Reading a helical minibinder against a HEPN domain, one swap at a time

Our target is a bacterial HEPN domain-containing protein, from a family whose name refers to nucleotide binding in higher eukaryotes and prokaryotes. The binder is an 89-residue helical minibinder. Nothing here has been tested at the bench: the structures, and every effect on binding, are a model's predictions.

Target sequence: MKAFQEFIDKGLIRKEKIDFSQVVRVLAKAQRSAKSAKVLFADGDFEGSYQLAYEAMLLSGRALIFSHGFKPRAAGSHKITIGFVEKVLGKEETILVFKFDKMRKNRHYLIYGAGLSISETEAKNAISSAKEFVSEIEKLVQKKNPQKKLFQY
Starting design: GVIEEFEAEIRRLRRAARENINSLAGLKAVMDRIIDLLQDIEDVLQEAEAEGGEEGEDIARNSRRLIRIVGRLFRFVEARIAELEAELQ

Structure prediction before any mutation:
Amino acid sequence: MKAFQEFIDKGLIRKEKIDFSQVVRVLAKAQRSAKSAKVLFADGDFEGSYQLAYEAMLLSGRALIFSHGFKPRAAGSHKITIGFVEKVLGKEETILVFKFDKMRKNRHYLIYGAGLSISETEAKNAISSAKEFVSEIEKLVQKKNPQKKLFQY
Amino acid sequence: GVIEEFEAEIRRLRRAARENINSLAGLKAVMDRIIDLLQDIEDVLQEAEAEGGEEGEDIARNSRRLIRIVGRLFRFVEARIAELEAELQ
């Protein structure tokens, strides 16, 4: 049982009191970003769509970290989030984690680079991957929810 | 502190880029590290802006400066990778 202890020992995450309402709010933000990615895609903004799809994945990964009672270090938080998700999802979701990391790198080429563009197909695939990723994270987070029945008015 | 750590990594990355100037694989590895550093600085910038105050503003100013510096290094390495890839054609 060393998966998260290694992250703690390296100073990548620290223990934090679980606030499950915060976890739900961050997941809601992830879902909104995924929906906005679809709106931008329909408008032909494939680069913006790609970036919002990545944001959805990142936010859901952070919600997963919070649901386990941790907070990532600010410096390196994107890679820490990806590594944490990889540990939780395991080998069964290696493709989703690989896509997550690939999108992390490609996003910076869009921001800082001179010539990368995102095709319609790439944006569509990014949206699909983000939806699948967020859905998998939601399932795992709900298993950790101490109140499985929510009473909302 | 964290700004000094970033400055040290920038120096290491400049050195690595020079040492690997004719190595496609080496420059791609340097690019991965540049991306990691940019994300780290961006995260620190966002936190500093949220906290504010004199210390927060100082960190934010330095973070913005370092992002510009690393952004120039990113474009240099990107262009050199493209040159090397063209030579393989």
């Amino acid at each position: 049982m060393k998966a998260f202890q290694e992250f703690i020992d390296k100073g990548l995450i620290r223990k934090e009191k679980i606030d499950f309402s915060q976890v739900v709010r961050v997941l809601a933000k992830a879902q909104r970003s995924a929906k906005s990615a679809k709106v931008l895609f329909a408008d032909g903004d494939f680069e913006g769509s790609y970036q919002l799809a990545y944001e959805a994945m990142l936010l859901s990964g952070r919600a997963l970290i919070f649901s386990h009672g941790f907070k990532p270090r600010a410096a390196g938080s994107h890679k820490i989030t990806i590594g944490f998700v990889e540990k939780v999802l395991g080998k069964e979701e290696t493709i989703l984690v690989f896509k997550f990391d690939k999108m992390r790198k490609n996003r910076h080429y869009l921001i800082y680079g001179a010539g990368l563009s995102i095709s319609e197909t790439e944006a569509k695939n990014a949206i699909s991957s983000a939806k699948e990723f967020v859905s998998e994270i939601e399932k795992l987070v709900q298993k950790k929810n101490p109140q499985k029945k929510l009473f909302q008015y | 502190g964290v700004i000094e750590e970033f400055e040290a990594e920038i120096r290491r990355l400049r050195r690595a880029a020079r040492e690997n100037i004719n190595s496609l694989a080496g420059l791609k590895a340097v690019m991965d590290r540049i991306i990691d550093l940019l994300q780290d600085i961006e995260d620190v910038l966002q936190e500093a802006e949220a906290e504010g105050g004199e210390e927060g503003e100082d960190i934010a100013r330095n973070s913005r400066r370092l992002i510009r510096i690393v952004g120039r290094l990113f474009r240099f390495v990107e262009a050199r990778i493209a040159e090397l890839e063209a030579e393989l054609q």

Let me show you how the starting design sits. Two of its helices face the target. Helix 2 does most of the touching, and it is rich in acid: Asp32, Asp36, Asp40, Glu42, Asp43 and Glu47 all reach the target. Opposite them lies a largely basic surface, with Lys79, Arg104, Lys105 and His108 on the target's helices. Between the acids, the binder's Ile35 and Leu38 supply greasy contacts. Helix 3 adds Ile67, Phe74 and Glu78, which meet the target's Tyr109, Tyr112 and the loop at Gly113 and Ala114. This is our first running best, and each mutant is compared with whichever design holds that title at the time.

Mutant 1. Relative to the running best, Asp36Ser together with Asp43Pro greatly weakens the predicted association with the target. Both positions are on helix 2. Asp36 starts with salt bridges to the target's Lys79 and Arg104, while Asp43 hydrogen-bonds to Ser77 and packs on Ala74. The model doesn't settle on a placement for the mutant, so its new contacts can't be read. Serine carries no charge to pair with those basic residues, and proline tends to disrupt a helix; either could contribute, and the pair can't be separated. The running best stays.

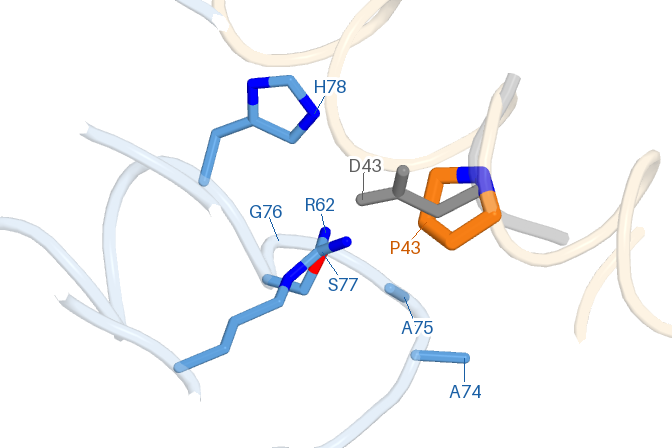
Asp43Pro, laid onto the earlier design's pose, with the old side chain gray, the new one orange, and the target's Arg62, Ala74, Ser77 and His78 among the residues in blue. Only one of the repeated predictions is pictured each time, with dashes for its possible hydrogen bonds; the discussion ignores those that don't recur across predictions.

Mutant 2. Grafting Phe74Leu onto the running best loosens its predicted grip on the target. Phe74, on helix 3, packs against the target's Tyr109, Tyr112 and Gly113. With leucine there, the model offers no dependable pose to inspect. A likely reason is the lost aromatic ring, which suits a patch built around two tyrosines. Phenylalanine stays in the running best.

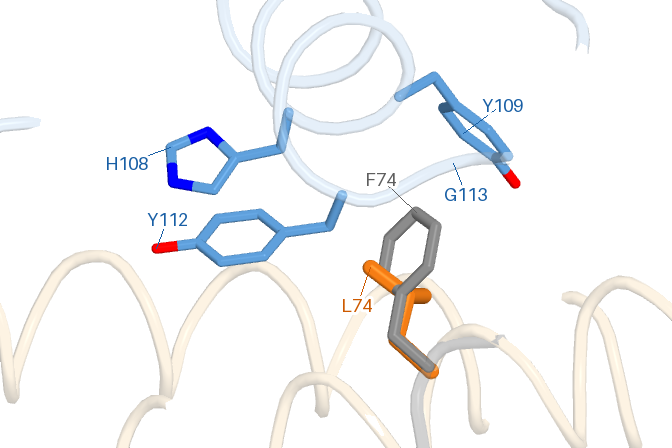
Phe74Leu, laid onto the earlier design's pose, near the target's His108, Tyr109, Tyr112 and Gly113.

Mutant 3. Predicted binding to the target after Ile35Val: reduced, tentatively. Ile35 sits mid-helix 2 and packs on the target's Lys105, His108 and Tyr109. Valine is also greasy but slightly smaller, so it may fill this spot less well. That remains a guess, because the mutant's pose is too uncertain to show which contacts survive. We keep isoleucine.

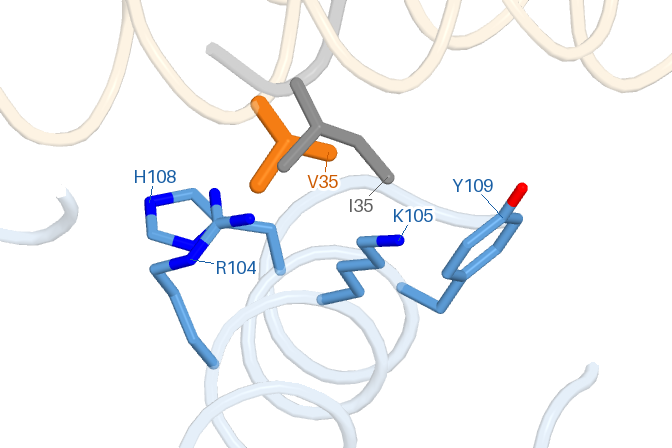
Ile35Val beside the target's Arg104, Lys105, His108 and Tyr109.

Mutant 4. What the Asp43Asn variant does to predicted binding, relative to the running best, is essentially nothing. Aspartate 43 hydrogen-bonds to Ser77, both its side chain and its backbone, and packs on Ala74. Asparagine keeps a hydrogen bond to Ser77 and makes another to the backbone of Ala74. Nearby, the binder's Glu42 gains a salt bridge to the target's Arg107 but gives up its packing on Tyr112. Asparagine is still polar, which may be why the swap is tolerated. It isn't carried forward.

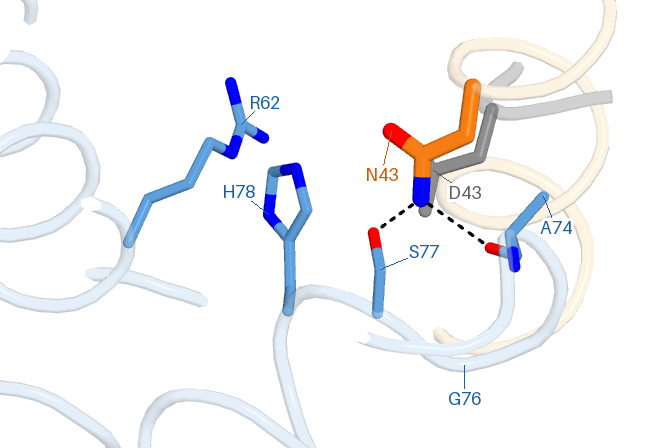
Asp43Asn beside the target's Arg62, Ala74, Gly76, Ser77 and His78.

Mutant 5. Computed for Glu42Asn: much weaker binding to the target. In the running best, Glu42 on helix 2 hydrogen-bonds to the target's His108 and Tyr112 and packs on the tyrosine. Asparagine is polar too, but it has no negative charge, and that loss may matter beside a basic patch that includes Arg107. The mutant's own contacts can't be read with confidence. Glutamate remains.

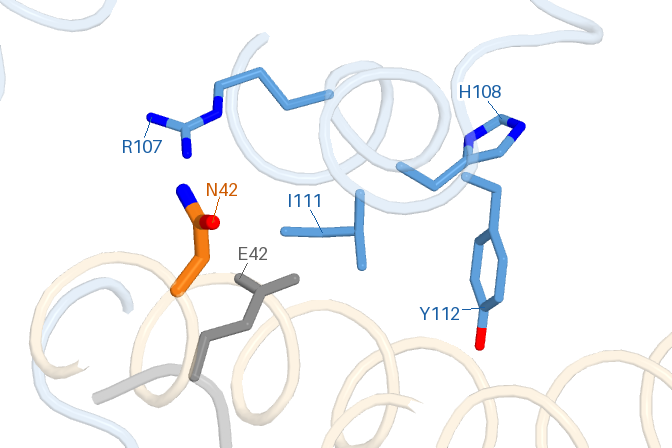
Glu42Asn beside the target's Arg107, His108, Ile111 and Tyr112.

Mutant 6. Relative to the running best, Asp32Thr combined with Gln39Arg greatly weakens the predicted association with the target. Asp32 begins with a salt bridge to Lys105. Gln39 touches His78, Arg104 and His108 through both packing and hydrogen bonds. The new arrangement isn't resolved reliably. The pair removes a negative charge and adds a positive one opposite a basic surface, so repulsion is a reasonable suspicion, though we can't apportion the blame. Neither swap is kept.

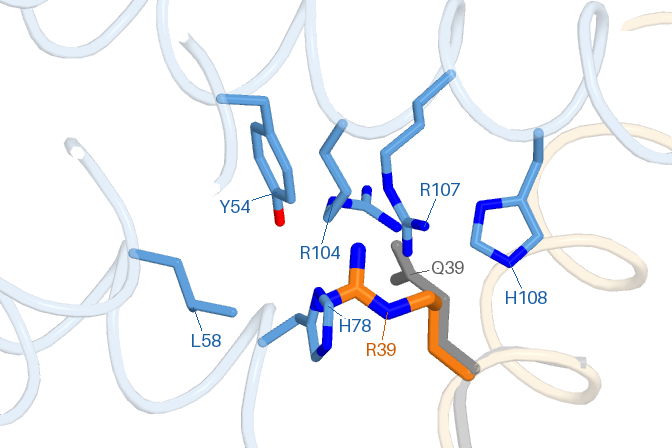
Gln39Arg, laid onto the earlier design's pose, near the target's His78, Arg104, Arg107 and His108.

Mutant 7. Grafting Asp40Gly onto the running best leaves its predicted grip on the target unchanged. Asp40, on helix 2, hydrogen-bonds to the backbone of the target's Gly76. Glycine has no side chain to do that, and only a faint contact with Ala75 and Gly76 remains. The inference is that this hydrogen bond contributes little to the predicted binding. The running best keeps its aspartate.

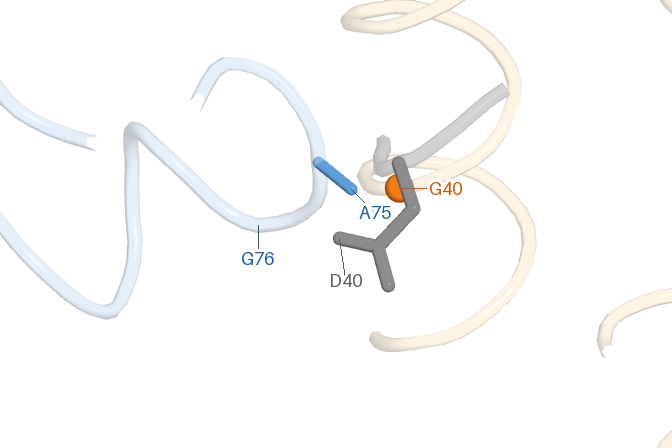
Asp40Gly beside the target's Ala75 and Gly76.

Mutant 8. Predicted binding to the target after Gln39Leu: reduced, tentatively. This is position 39 again, now without a partner swap. Glutamine's hydrogen bonds to His78, Arg104 and His108 are beyond the reach of leucine's nonpolar side chain, which probably explains the drop. What leucine touches instead is unclear, since the model gives no trustworthy pose. Glutamine stays for now.

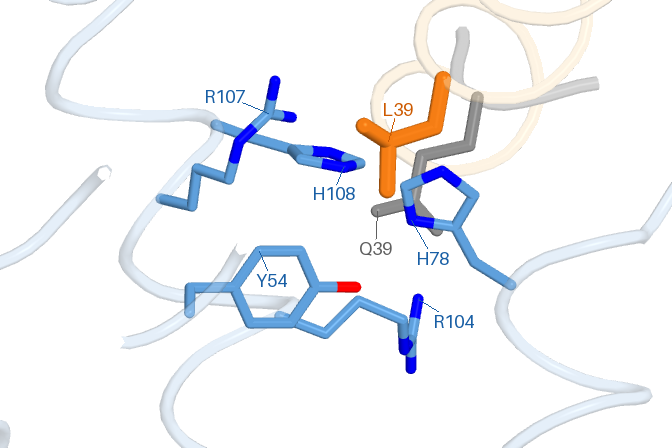
Gln39Leu beside the target's Tyr54, His78, Arg104, Arg107 and His108.

Mutant 9. What the Asp36Phe variant does to predicted binding, relative to the running best, is reduce it. Asp36 forms salt bridges to the target's Lys79 and Arg104, and phenylalanine, being uncharged, can form neither. That loss is the simplest explanation, although the mutant's interface is too poorly defined to check. Asp36 is retained.

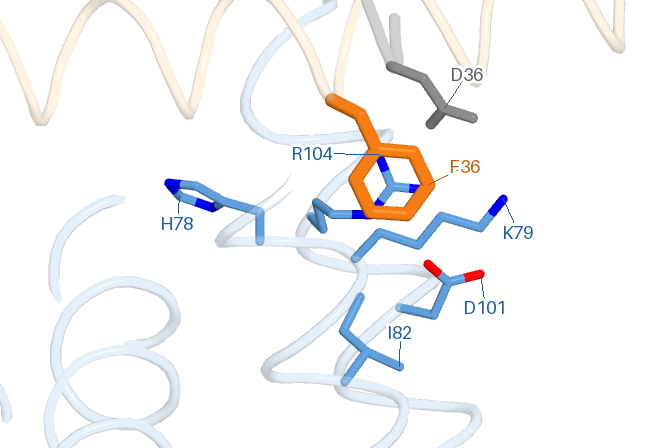
Asp36Phe beside the target's His78, Lys79, Ile82, Asp101 and Arg104.

Mutant 10. Computed for Glu42Asn plus Ile67Trp: weaker binding to the target. We have met the first swap alone. The second is on helix 3, where Ile67 packs on the target's Tyr112, the same tyrosine that Glu42 contacts. No clear pose emerges for either new side chain. Lost charge at 42 may again be involved, but tryptophan's own effect can't be isolated here. Both swaps are dropped.

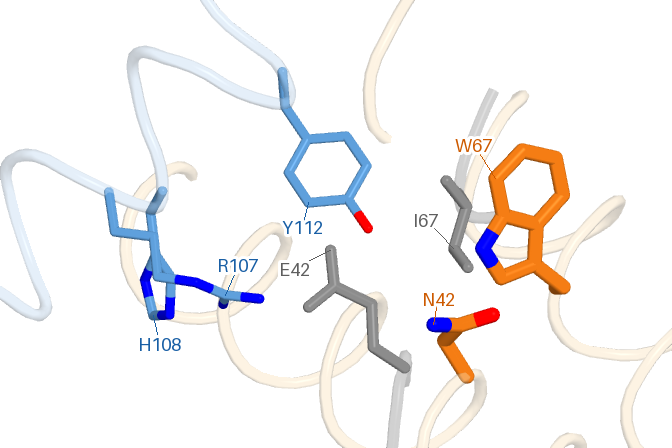
Glu42Asn and Ile67Trp beside the target's Arg107, His108 and Tyr112.

Mutant 11. Relative to the running best, Glu78Lys weakens the predicted association with the target. Glu78 lies toward the end of helix 3, packing on Gly113 and hydrogen-bonding to the backbone of Ala114. Lysine reverses the charge, which may suit this generally basic target poorly. Its contacts aren't predicted firmly enough to say more. Glutamate holds its place.

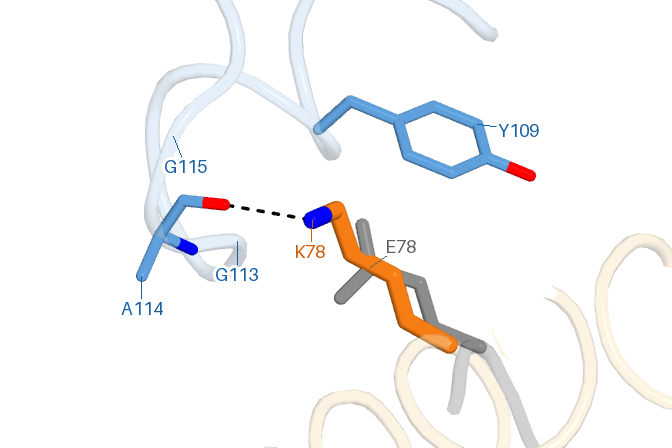
Glu78Lys beside the target's Tyr109, Gly113, Ala114 and Gly115.

Mutant 12. Grafting Gln39Glu onto the running best greatly improves its predicted grip on the target. Glutamate still packs on His78, Arg104 and His108, and it trades glutamine's hydrogen bonds for a salt bridge to Arg104. The added negative charge facing arginine is the likely benefit. There are changes nearby too: Phe74 gains packing on His108, while Ile35 loses Tyr109, Glu42 loses its hydrogen bond to His108, and Val44 loses Ala75. This mutant becomes the running best, so Glu39 is carried forward.

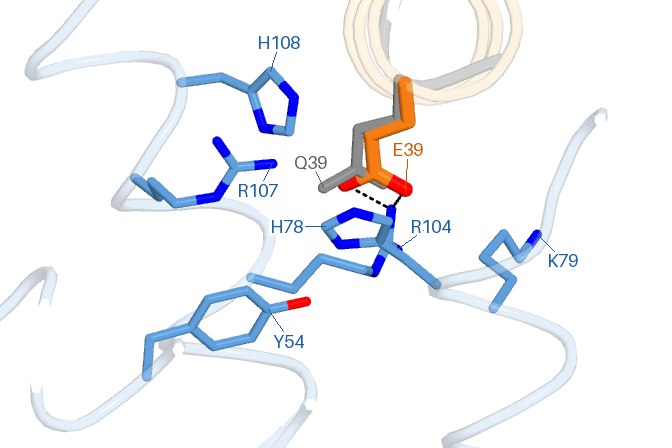
Gln39Glu beside the target's His78, Lys79, Arg104, Arg107 and His108.

Mutant 13. Predicted binding to the target after Glu39Asp with Leu88Ala: improved, tentatively. Aspartate 39 keeps its packing on His78 and its salt bridge to Arg104, then adds a salt bridge to Arg107 and a hydrogen bond to His108. Position 88, near the end of helix 3, has no steady target contact before or after. Asp43 shifts as well, gaining a hydrogen bond to His78 while losing Ala74 and the backbone of Ser77. The extra charge pairing at 39 is a plausible source of the gain, but the swaps came together, so the credit stays open. Both are carried forward in the new running best.

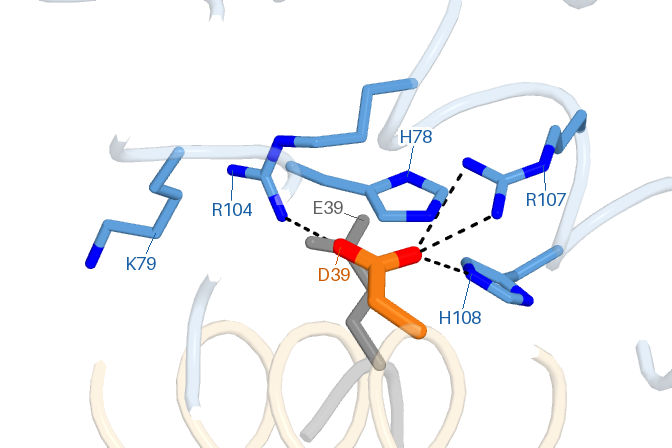
Glu39Asp beside the target's His78, Lys79, Arg104, Arg107 and His108.

Mutant 14. What the Ile35Val variant does to predicted binding, relative to the new running best, is reduce it greatly. This is a repeat of an earlier swap in a changed setting, and this time the pose is readable. Both isoleucine and valine pack on Lys105 and His108, and Asp43 even regains Ala74 and the backbone of Ser77. The listed contacts, then, don't explain the fall. Isoleucine stays.

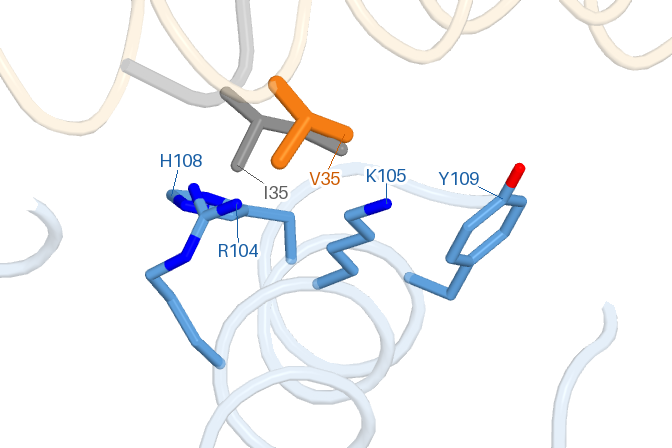
Ile35Val beside the target's Arg104, Lys105, His108 and Tyr109.

Mutant 15. Computed for Leu38Trp: much weaker binding to the target. Leu38, on helix 2, packs on His108 and Tyr112, and tryptophan touches the same two residues. The differences are around it. Asp40 loses Ala75, Glu42 loses its hydrogen bond to Tyr112, and Ile67 loses its packing on Tyr112, although Asp43 and Val44 pick up contacts. Perhaps the bulky tryptophan crowds its neighbors. Leucine remains in the running best.

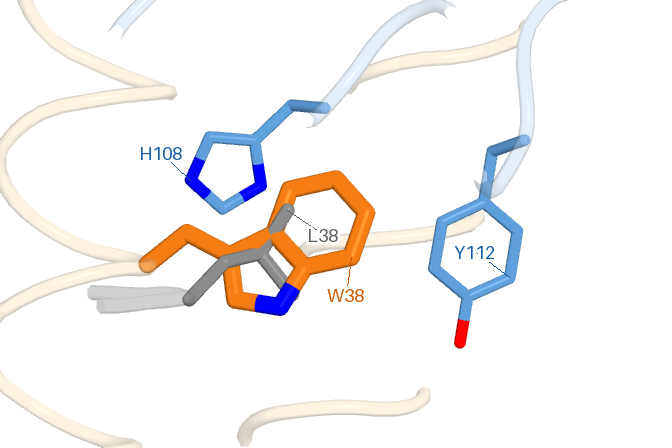
Leu38Trp beside the target's His108 and Tyr112.

Mutant 16. Relative to the running best, Glu42Asp strengthens the predicted association with the target. Glutamate 42 has a salt bridge to Arg107 and a hydrogen bond to Tyr112. The shorter aspartate keeps the first and loses the second. Retaining the negative charge fits the result, but the contacts don't show why aspartate should surpass glutamate. Asp42 joins Asp39 and Ala88 in the running best.

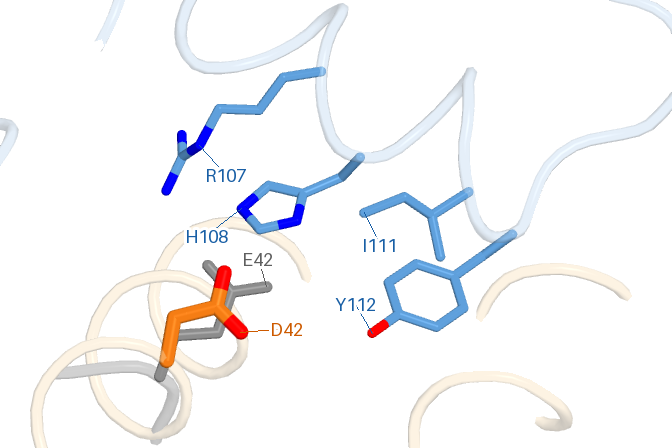
Glu42Asp beside the target's Arg107, His108, Ile111 and Tyr112.

Mutant 17. Grafting Asp39Leu onto the running best greatly loosens its predicted grip on the target. Asp39 holds salt bridges to Arg104 and Arg107 and a hydrogen bond to His108. Leucine, uncharged and nonpolar, can replace none of them, which probably accounts for the loss. The model can't place the mutant's interface reliably. Asp39 is kept.

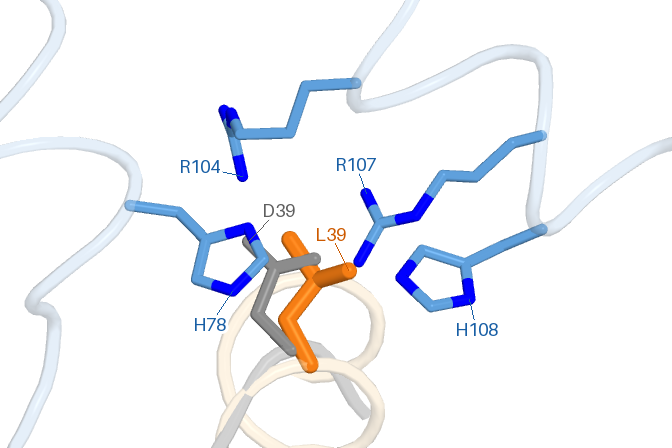
Asp39Leu, laid onto the earlier design's pose, near the target's His78, Arg104, Arg107 and His108.

So the last running best is the overall best: the starting design plus Gln39Asp, Glu42Asp and Leu88Ala. Its predicted binding is far better than the start's, and its modelled interface is confident.

Final design: GVIEEFEAEIRRLRRAARENINSLAGLKAVMDRIIDLLDDIDDVLQEAEAEGGEEGEDIARNSRRLIRIVGRLFRFVEARIAELEAEAQ

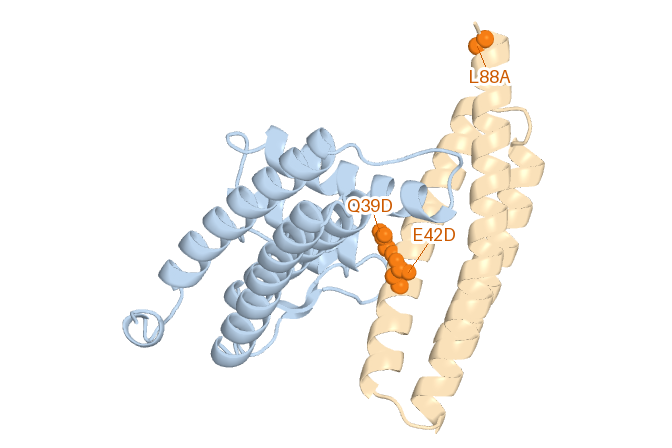
The whole final complex, with the target pale blue, the binder pale orange, and the side chains that differ from the start as orange spheres.

What does this target want from a binder? Above all, the predictions favor negative charge on helix 2, facing the target's basic helices. Position 39 is the clearest case. Glutamate beats glutamine, and leucine does poorly in both settings where it is tried. Aspartate looks better still, though it arrived alongside Leu88Ala. Arginine there was tried only with Asp32Thr, so its separate effect is unknown. Position 42 also favors an acid, with aspartate ahead of glutamate and asparagine well behind. At position 36, keep the aspartate that pairs with Lys79 and Arg104; phenylalanine weakens the prediction, and serine was tested only beside a proline.

Between those acids, the predictions favor greasy side chains of the right size: isoleucine at 35 rather than valine, and leucine at 38 rather than tryptophan. On helix 3, they favor phenylalanine at 74 against the target's tyrosines, and glutamate rather than lysine at 78. Isoleucine 67 packs on Tyr112, but its replacement was never tested alone.

Some positions look more forgiving. Asp43Asn and Asp40Gly change little in the starting design, though neither was retried in the final one. What to avoid, then, is removing the acids at 36, 39 and 42, reversing the charge at 78, and trimming or overfilling the greasy contacts. And a matching contact list is no guarantee: Ile35Val keeps its contacts and still falls sharply in the prediction.